Design review of a minibinder against ribosomal protein S18-alanine N-acetyltransferase

The target was ribosomal protein S18-alanine N-acetyltransferase from Enterococcaceae, or possibly one domain of it. The site combined a largely hydrophobic face of its N-terminal helix with nearby helices bearing both nonpolar and charged side chains.

Target sequence: MLKRFRAICDTLAQKNAPQLERQVATIGEKHYVIRELRTEDIKALIEVQREVYRGNLPWSRSAFVSELVSPLPHLYLCAEYEQKIVAFCGCRINGNDGHVTNVAVLPNYQGAGIGTWLLQQLETFAKSRGCLTMSLEVRLSNRDAQRLYRKLGYVSRAIKEGYYDETNEDALDMVKYIEE

Starting binder, 94 residues: NDDDEEEEEELRRRYGEDYILFLYVDEDDRDEAYRRFKQYSEELRRLLAEAAKKFVERGMGDLFAFFLKDIIFAKDLSEEERIQMARFLLEMLQ

Here is the predicted structure of the unmutated complex.
């Protein structure tokens, strides 16, 4: 316990260089600040989840902390508009695969290309880490997200039965093969 | 906003001056965490309260709650080990 506790503290104290530069992206008619997520953002992320999933919370506060402080390779990003987080996403690196764990865009900001923009950043990160694939799960009922992922080059790989415990809904496992 | 202010006021009524330690702790864990905290020595309670205040002031309340869960709920820790962990939290902020 003390060894692991200290290792996490040391990792957080030594995190100096960003994996993605804070930048302004023009997406449609709006300018967004794109940056890495920090543990200070978790309250805002919970509120985004509440709106996107209509009160359901796929991730708890502690789950967000665990992902953000993980010593395993990962990248978590947000898009801010007028100093408010309107979208976020993230991935973790598992061997040669960049696994997308979260994509959330506030309803009023959907359809403008923010999700596409963020997913492309995750792909660039995974490629820089030597990944050969990107993967994700999406609800079978979420046809709009599935269409978006197919436009980005993801293809269906498998169905994971009962993947979403709260609804007992199946997931579509999708994969994208990263090109050179 | 109003919901956040109401929750904080309820925590103040329930946990007194030490409420800030539990502000970011999962609701289901708060009462048990508080019961254990109250049994700690004055030294350990003061270190944890100081750490909580400093983390929350910096917007790092969720991170504090993450570490606090380890300190309070880990099995077979001595009080000296808990004190060392609390000191690590304070050192991390320097």
């Amino acid at each position: 316990m003390l060894k692991r506790f200290r290792a996490i503290c040391d990792t957080l104290a030594q995190k100096n260089a960003p994996q993605l530069e804070r930048q302004v992206a023009t997406i449609g008619e709006k300018h967004y600040v794109i940056r890495e997520l920090r543990t200070e953002d978790i309250k805002a992320l919970i509120e985004v989840q509440r709106e996107v999933y209509r009160g359901n919370l796929p991730w708890s506060r502690s789950a967000f902390v665990s992902e953000l402080v993980s010593p395993l390779p990962h990248l978590y990003l947000c898009a801010e508009y007028e100093q408010k987080i309107v979208a976020f996403c993230g991935c973790r690196i598992n061997g040669n695969d960049g696994h997308v764990t979260n994509v959330a865009v506030l309803p009023n900001y959907q359809g403008a290309g923010i999700g596409t923009w963020l997913l492309q950043q995750l792909e660039t990160f995974a490629k820089s880490r030597g990944c050969l694939t990107m993967s994700l799960e999406v609800r079978l009922s979420n046809r709009d997200a599935q269409r978006l992922y197919r436009k980005l080059g993801y293809v269906s790989r498998a169905i994971k039965e009962g993947y979403y415990d709260e609804t007992n809904e199946d997931a579509l496992d999708m994969v994208k093969y990263i090109e050179e | 906003n109003d919901d956040d202010e109401e929750e904080e006021e309820e925590l103040r009524r329930r946990y007194g001056e030490d409420y800030i330690l539990f502000l970011y702790v999962d609701e289901d864990d708060r009462d048990e965490a508080y019961r254990r905290f109250k049994q700690y020595s004055e030294e350990l309670r003061r270190l944890l309260a100081e750490a909580a205040k400093k983390f929350v002031e910096r917007g790092m309340g969720d991170l504090f709650a993450f570490f606090l869960k380890d300190i309070i709920f880990a099995k077979d820790l001595s009080e000296e080990e808990r004190i060392q962990m609390a000191r690590f939290l304070l050192e991390m902020l320097q």

All structures and outcomes here were computed rather than measured, and real binding may differ.

The starting binder engaged mainly through helices 5 and 6. Its Leu63, Phe67, Ile71, Met85, Phe88, Leu89 and Met92 lay along the target's N-terminal helix, many around target Phe5, while binder Phe66 reached between target Ile8, Val65, Ser66 and Val69. Binder Asp62 and Asp4 formed salt bridges with target Arg61 and Lys43, respectively. Each step mutated the best binder so far, called the reference, and was judged against it.

The first step, L63S/F88Q, was predicted to weaken binding. Binder Leu63 had rested against target Leu12 and Thr39, and binder Phe88 against target Phe5 and Arg6. Making both polar may have cost hydrophobic burial, but the variant could not be placed reliably, so its contacts were unknown.

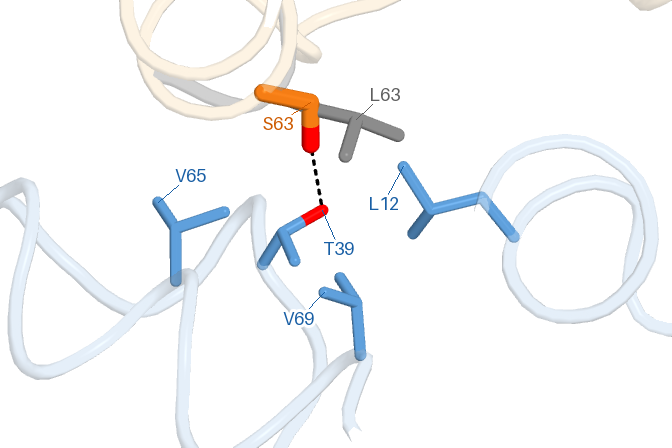
L63S beside target Leu12, Thr39, Val65 and Val69, with the old side chain in gray, the new one in orange and target residues in blue. Each close-up shows one of several predicted models, with close polar atoms joined by dashes; some don't hold up in repeat predictions, and the text doesn't count them.

D62E/F66L/E81A was expected to hurt badly. Binder Asp62 had touched target Ile42 as well as pairing with Arg61, and glutamate would hold the same charge farther out. The other mutations shrank binder Phe66 and cut back Glu81, which had met target Leu2. No dependable pose emerged to show which change mattered.

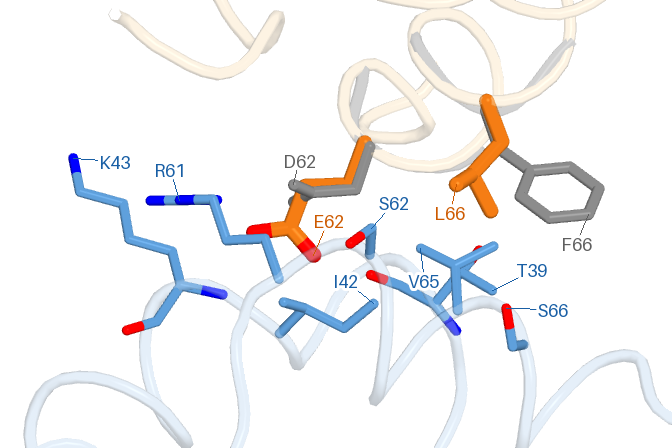
F66L and D62E overlaid on the reference pose, near target Ile42, Arg61, Val65 and Ser66.

With D29Y/F66L/L68Y, predicted binding weakened. Neither Asp29 in binder helix 3 nor Leu68 in helix 5 had made lasting contact with the target, so only position 66 had been part of the interface. That did not single it out, since a bulky tyrosine could have disturbed the binder's own packing. The variant's placement was uncertain.

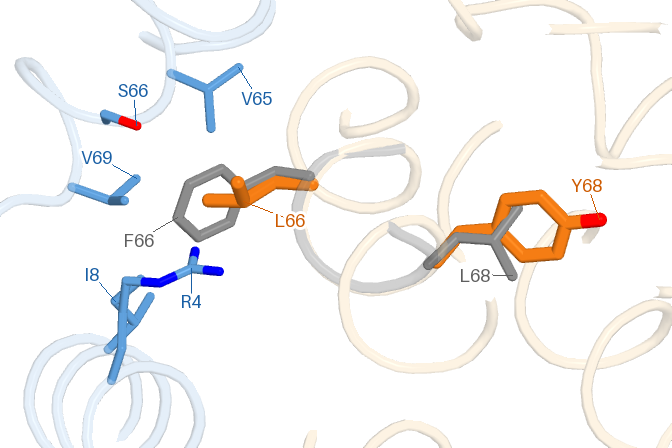
F66L and L68Y with target Arg4, Ile8, Val65, Ser66 and Val69.

Next came D62K/D70N/M85I, which was predicted to weaken binding greatly. Lysine put a positive charge where the binder had paired with target Arg61, making repulsion plausible. However, binder Asp70 and Met85 had both leaned on target Phe5, and without a trustworthy pose their share of the loss stayed open.

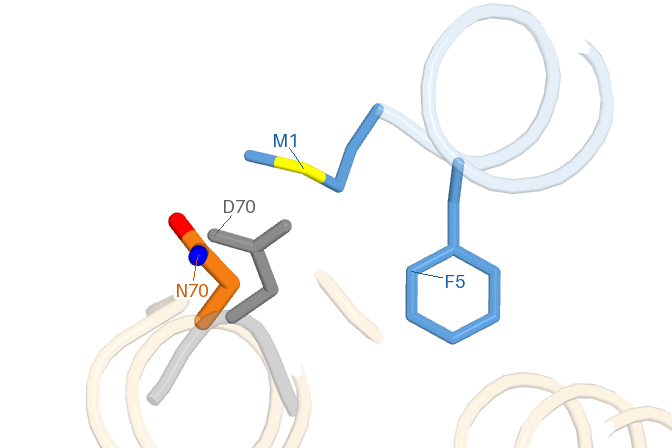
D70N superimposed on the reference pose, beside target Met1 and Phe5.

R58E/D62A/L89K was also expected to hurt severely. Arg58 in binder helix 4 had only grazed target Glu40. Alanine at binder position 62 could not keep the salt bridge, and lysine at 89 brought a charge to a position that had covered target Phe5. Either could have been costly, though the new contacts were unresolved.

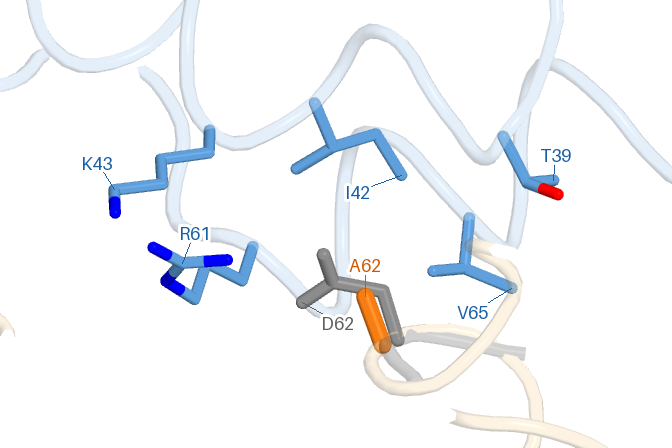
D62A overlaid on the reference pose, among target Thr39, Ile42, Lys43, Arg61 and Val65.

For D62K/M85I/F88E, the prediction was much weaker binding. The charge reversal opposite target Arg61 recurred, now with changes to two helix 6 residues of the binder that had touched target Phe5. The complex was too uncertain to interpret, and because this variant shared both D62K and M85I with an earlier one, it did not separate their effects.

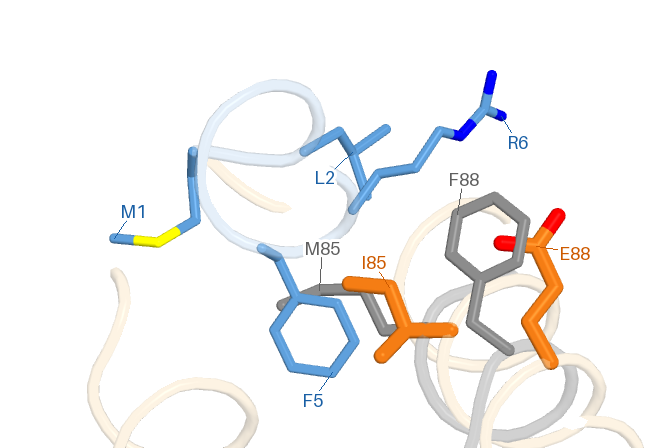
F88E and M85I laid over the reference pose, with target Met1, Leu2, Phe5 and Arg6.

The pair D62R/F66M was predicted to weaken binding sharply. Methionine kept binder position 66 nonpolar, whereas arginine at 62 replaced the partner of target Arg61 with a like charge. No clear pose resulted, but the outcome fitted a preference for aspartate there.

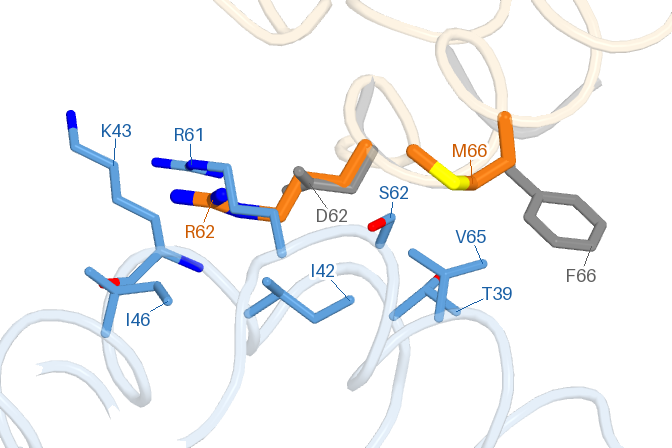
D62R and F66M on the reference pose, near target Ile42, Arg61, Ser62 and Val65.

L63D/F66K/A74S was expected to hurt a great deal. Binder Leu63 and Phe66 had covered nonpolar surface that included target Ile8, Leu12, Val65 and Val69, and binder Ala74, in a loop, had touched target Met1. Burying charges on such a surface means stripping away their water, a likely penalty, although the variant's position was not established.

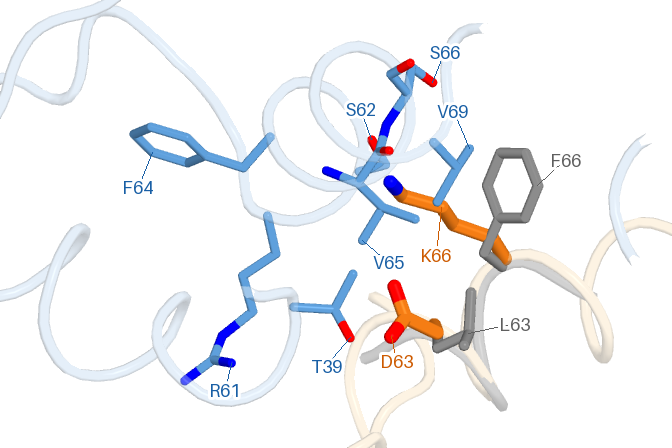
F66K and L63D overlaid on the reference pose, with target Thr39, Val65, Ser66 and Val69.

F66L/I71V was predicted to strengthen binding greatly, and it became the reference. Binder Leu66 kept the contacts with target Ile8, Val65 and Val69 and exchanged Ser66 for Arg4. Binder Val71 still met target Phe5 and added Met1.

The changes spread beyond helix 5. In a binder loop, Tyr24 now lay against target Arg61, and Asp26 formed hydrogen bonds to target Ser60 and the backbone of Ser62. Binder Met60 left target Glu40, binder Phe67 left target Cys9, and binder Asp62 lost its packing against target Arg61 while keeping the salt bridge. The two smaller hydrophobic side chains may have let the binder settle differently. F66L had also appeared in two poorer variants, so its companions evidently mattered, and neither mutation could take the credit alone.

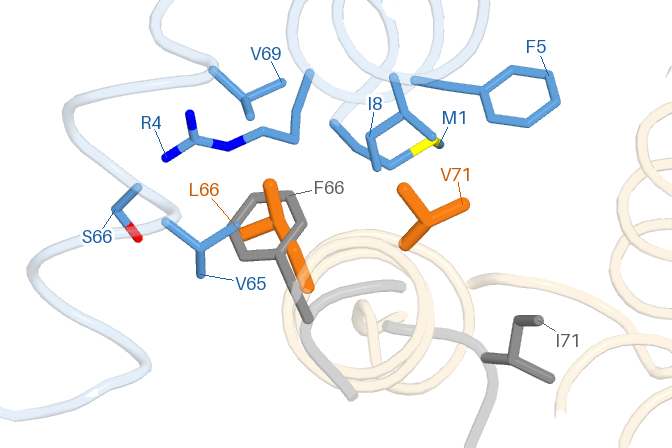
F66L and I71V with target Met1, Arg4, Phe5, Ile8, Val65 and Val69.

On this background, D62K/V71F was expected to hurt heavily. Binder Asp62 had been sitting against target Ile42 and Val65 while pairing with Arg61. Lysine would forfeit that pairing, and a ring at binder position 71 might crowd target Met1 and Phe5. There was no reliable pose to check either idea against.

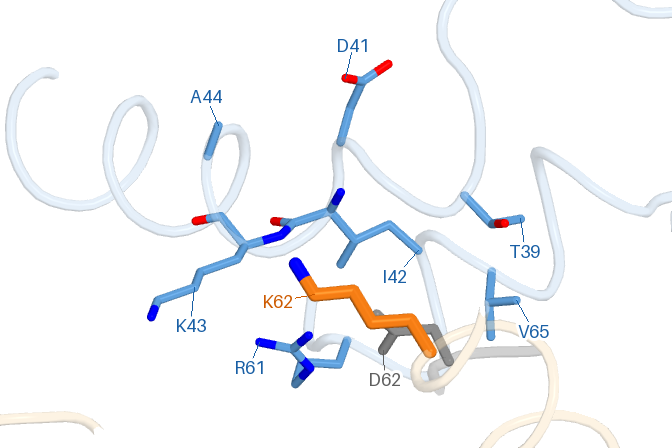
D62K superimposed on the reference pose, near target Ile42, Lys43, Arg61 and Val65.

Predicted binding weakened markedly with D26T/L63Y/M92W. Binder Leu63 had nestled among target Ile8, Thr11, Leu12 and Val69, and binder Met92 against target Cys9 and Leu12. Large aromatics may not have fitted these spaces, and threonine may not have reproduced the hydrogen bonds of binder Asp26. The new arrangement remained unclear.

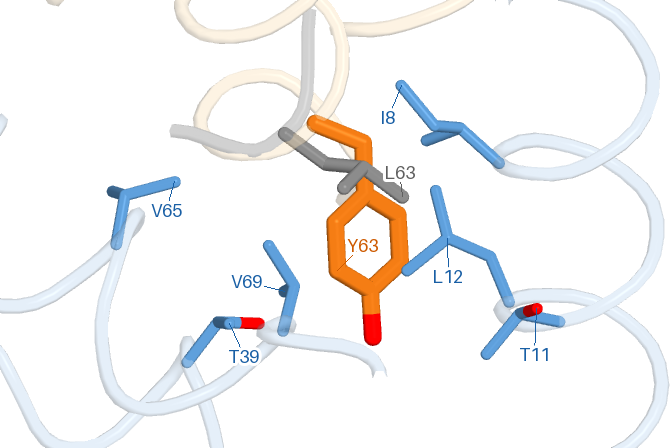
L63Y among target Ile8, Thr11, Leu12 and Val69.

L66E/A74S was predicted to weaken binding by a wide margin. Although target Arg4 offered glutamate a possible partner, the other neighbors of binder Leu66 had been the nonpolar target residues Ile8, Val65 and Val69. A carboxylate probably suited them poorly, but the pose was doubtful, and serine beside target Met1 may have contributed.

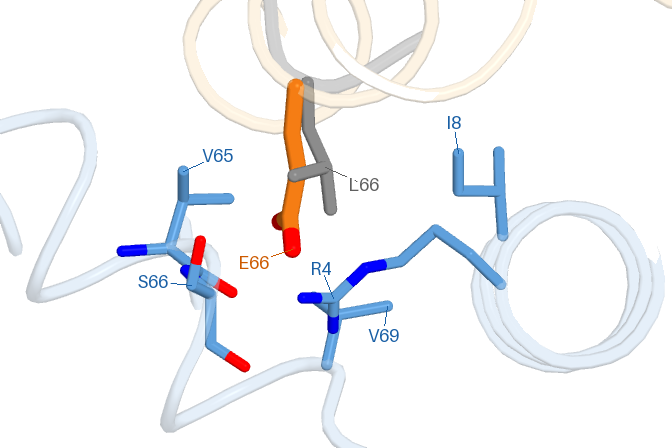
L66E laid over the reference pose, with target Arg4, Ile8, Val65, Ser66 and Val69.

The step D62K/D70Y/V71L was expected to hurt substantially. In the reference, binder Asp70 formed a salt bridge with target Arg4, so this variant removed the acidic partners of both Arg4 and Arg61. It also enlarged binder position 71 beside target Met1 and Phe5. Lost charge pairing was a reasonable explanation, though no firm placement supported it.

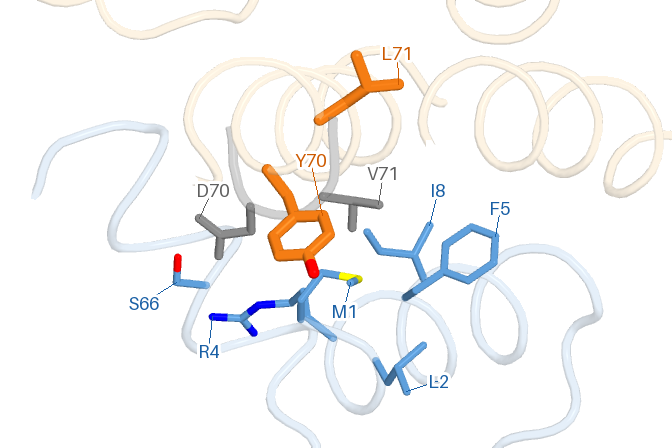
D70Y and V71L on the reference pose, beside target Met1, Arg4, Phe5 and Ile8.

Under D4P/L66K/M92E, binding was predicted to weaken drastically. Proline removed the acid in binder helix 1 that had paired with target Lys43. Lysine at binder position 66 and glutamate at 92 put charges where nonpolar side chains had covered target Ile8 and Leu12, respectively. All three were plausible liabilities, and the poorly defined complex did not distinguish them.

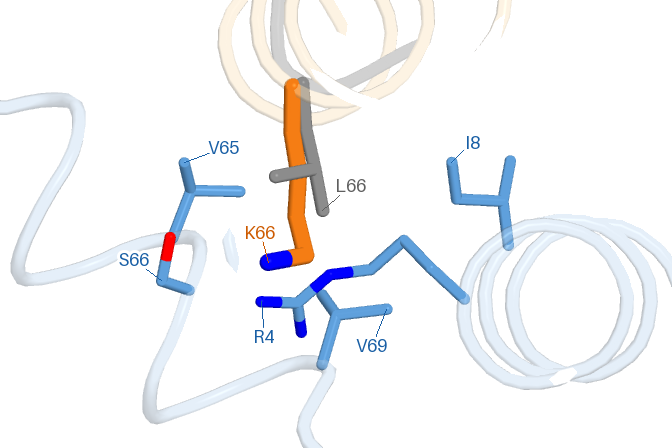
L66K overlaid on the reference pose, near target Arg4, Ile8, Val65 and Val69.

Q39E/F55M/F88E was expected to help, and all three mutations were carried into the reference. Position 39 in binder helix 3 had no consistent target contact before or after. In helix 4, binder Phe55 had rested on target Leu12, which methionine only brushed. Binder Glu88 kept the phenylalanine's contact with target Phe5 but not Cys9, and binder Leu89 shifted from target Phe5 to Leu12.

These contacts did not readily explain the gain. Extra negative charge might have complemented the basic N-terminal helix of the target, but no new salt bridge appeared. F88E had also been in a much poorer variant, so the safe inference was only that position 88 did not require a ring in this setting.

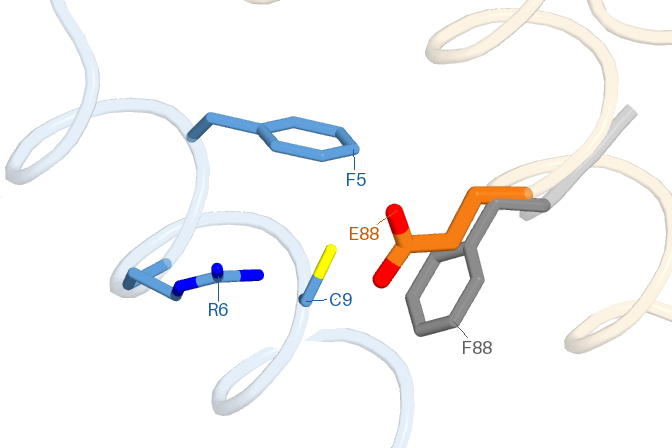
F88E with target Phe5, Arg6 and Cys9.

D62P/L63D/L77I was predicted to weaken binding severely. Proline removed the charge facing target Arg61 and could have distorted binder helix 5, while aspartate at 63 brought a charge toward target Ile8, Leu12 and Val69. Binder Leu77, in a loop, had touched target Met1, and its replacement was chemically milder. The variant's own contacts could not be determined.

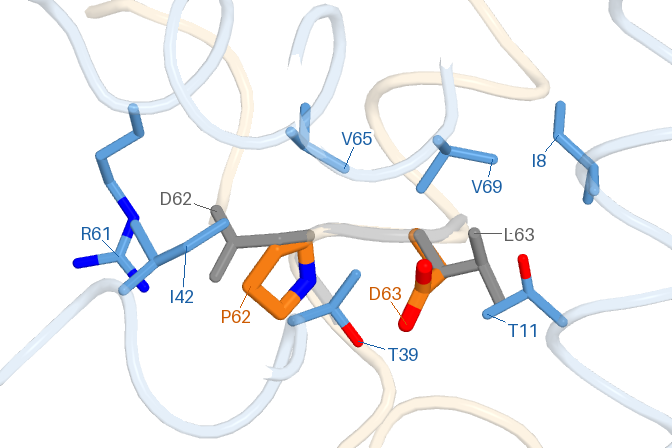
L63D and D62P superimposed on the reference pose, with target Ile8, Thr11, Ile42, Arg61, Val65 and Val69.

D26G/L63Y was expected to hurt greatly. Glycine removed the binder side chain at the position that had hydrogen bonded to target Ser60 and Ser62, and tyrosine again added bulk beside target Ile8 and Leu12. No convincing pose was found. Binder Asp26 was only ever changed alongside L63Y, so lost hydrogen bonds and crowding both remained possible causes.

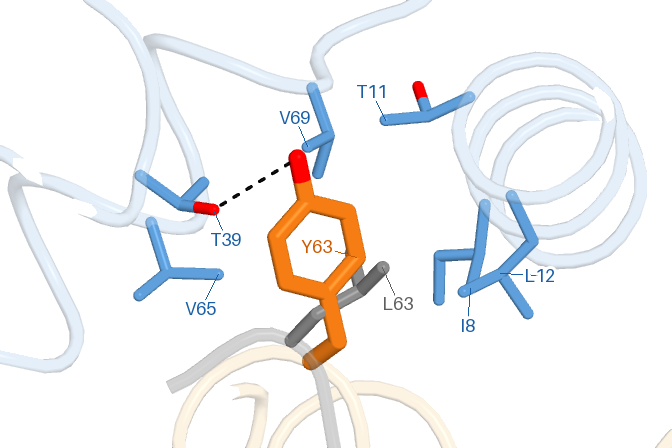
L63Y beside target Ile8, Thr11, Leu12, Thr39, Val65 and Val69.

The best design overall carried Q39E/F55M/F66L/I71V/F88E. It was predicted to bind far more strongly than the starting binder, with a confidently modelled interface.

Final binder: NDDDEEEEEELRRRYGEDYILFLYVDEDDRDEAYRRFKEYSEELRRLLAEAAKKMVERGMGDLFALFLKDVIFAKDLSEEERIQMARELLEMLQ

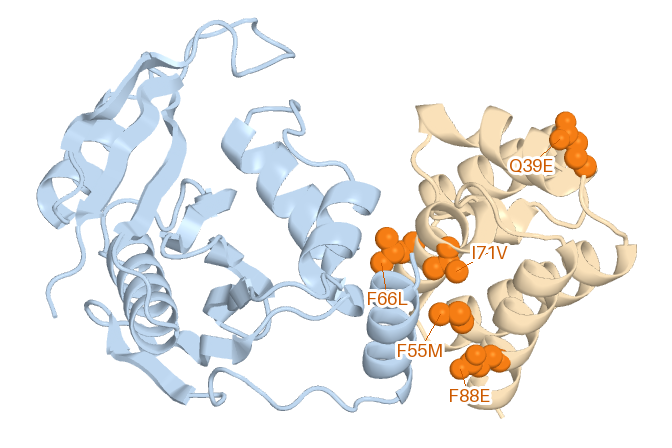
The whole final complex, with the target in pale blue, the binder in pale orange and side chains that differ from the start as orange spheres.

Taken together, the predictions favored a binder that covered the target's N-terminal helix with nonpolar side chains from helices 5 and 6. Leucines at binder positions 63 and 66 linked target Ile8 to the Val65 and Val69 region. Binder Phe67, Val71 and Met85 gathered around target Phe5, binder Ala74 and Leu77 met target Met1, and binder Met60, Leu89, Met92 and Leu93 covered target Leu12. Moderate size appeared useful, as the largest gain came with Leu66 and Val71 together.

Around that core, the predictions favored aspartates at binder position 62 for target Arg61, at 70 for Arg4, at 4 for Lys43, and at 26 for Ser60 and Ser62, with binder Tyr24 also resting on target Arg61. Asp62 had the most support, since every variant that replaced it fared far worse, even with glutamate. Binder position 88 could accept an acid. The predictions disfavored variants with charges at 63, 66, 89 or 92, serine at 63, or large aromatics at 63, 71 or 92. Every step combined mutations, so each of these preferences was inferred from combinations and none was isolated.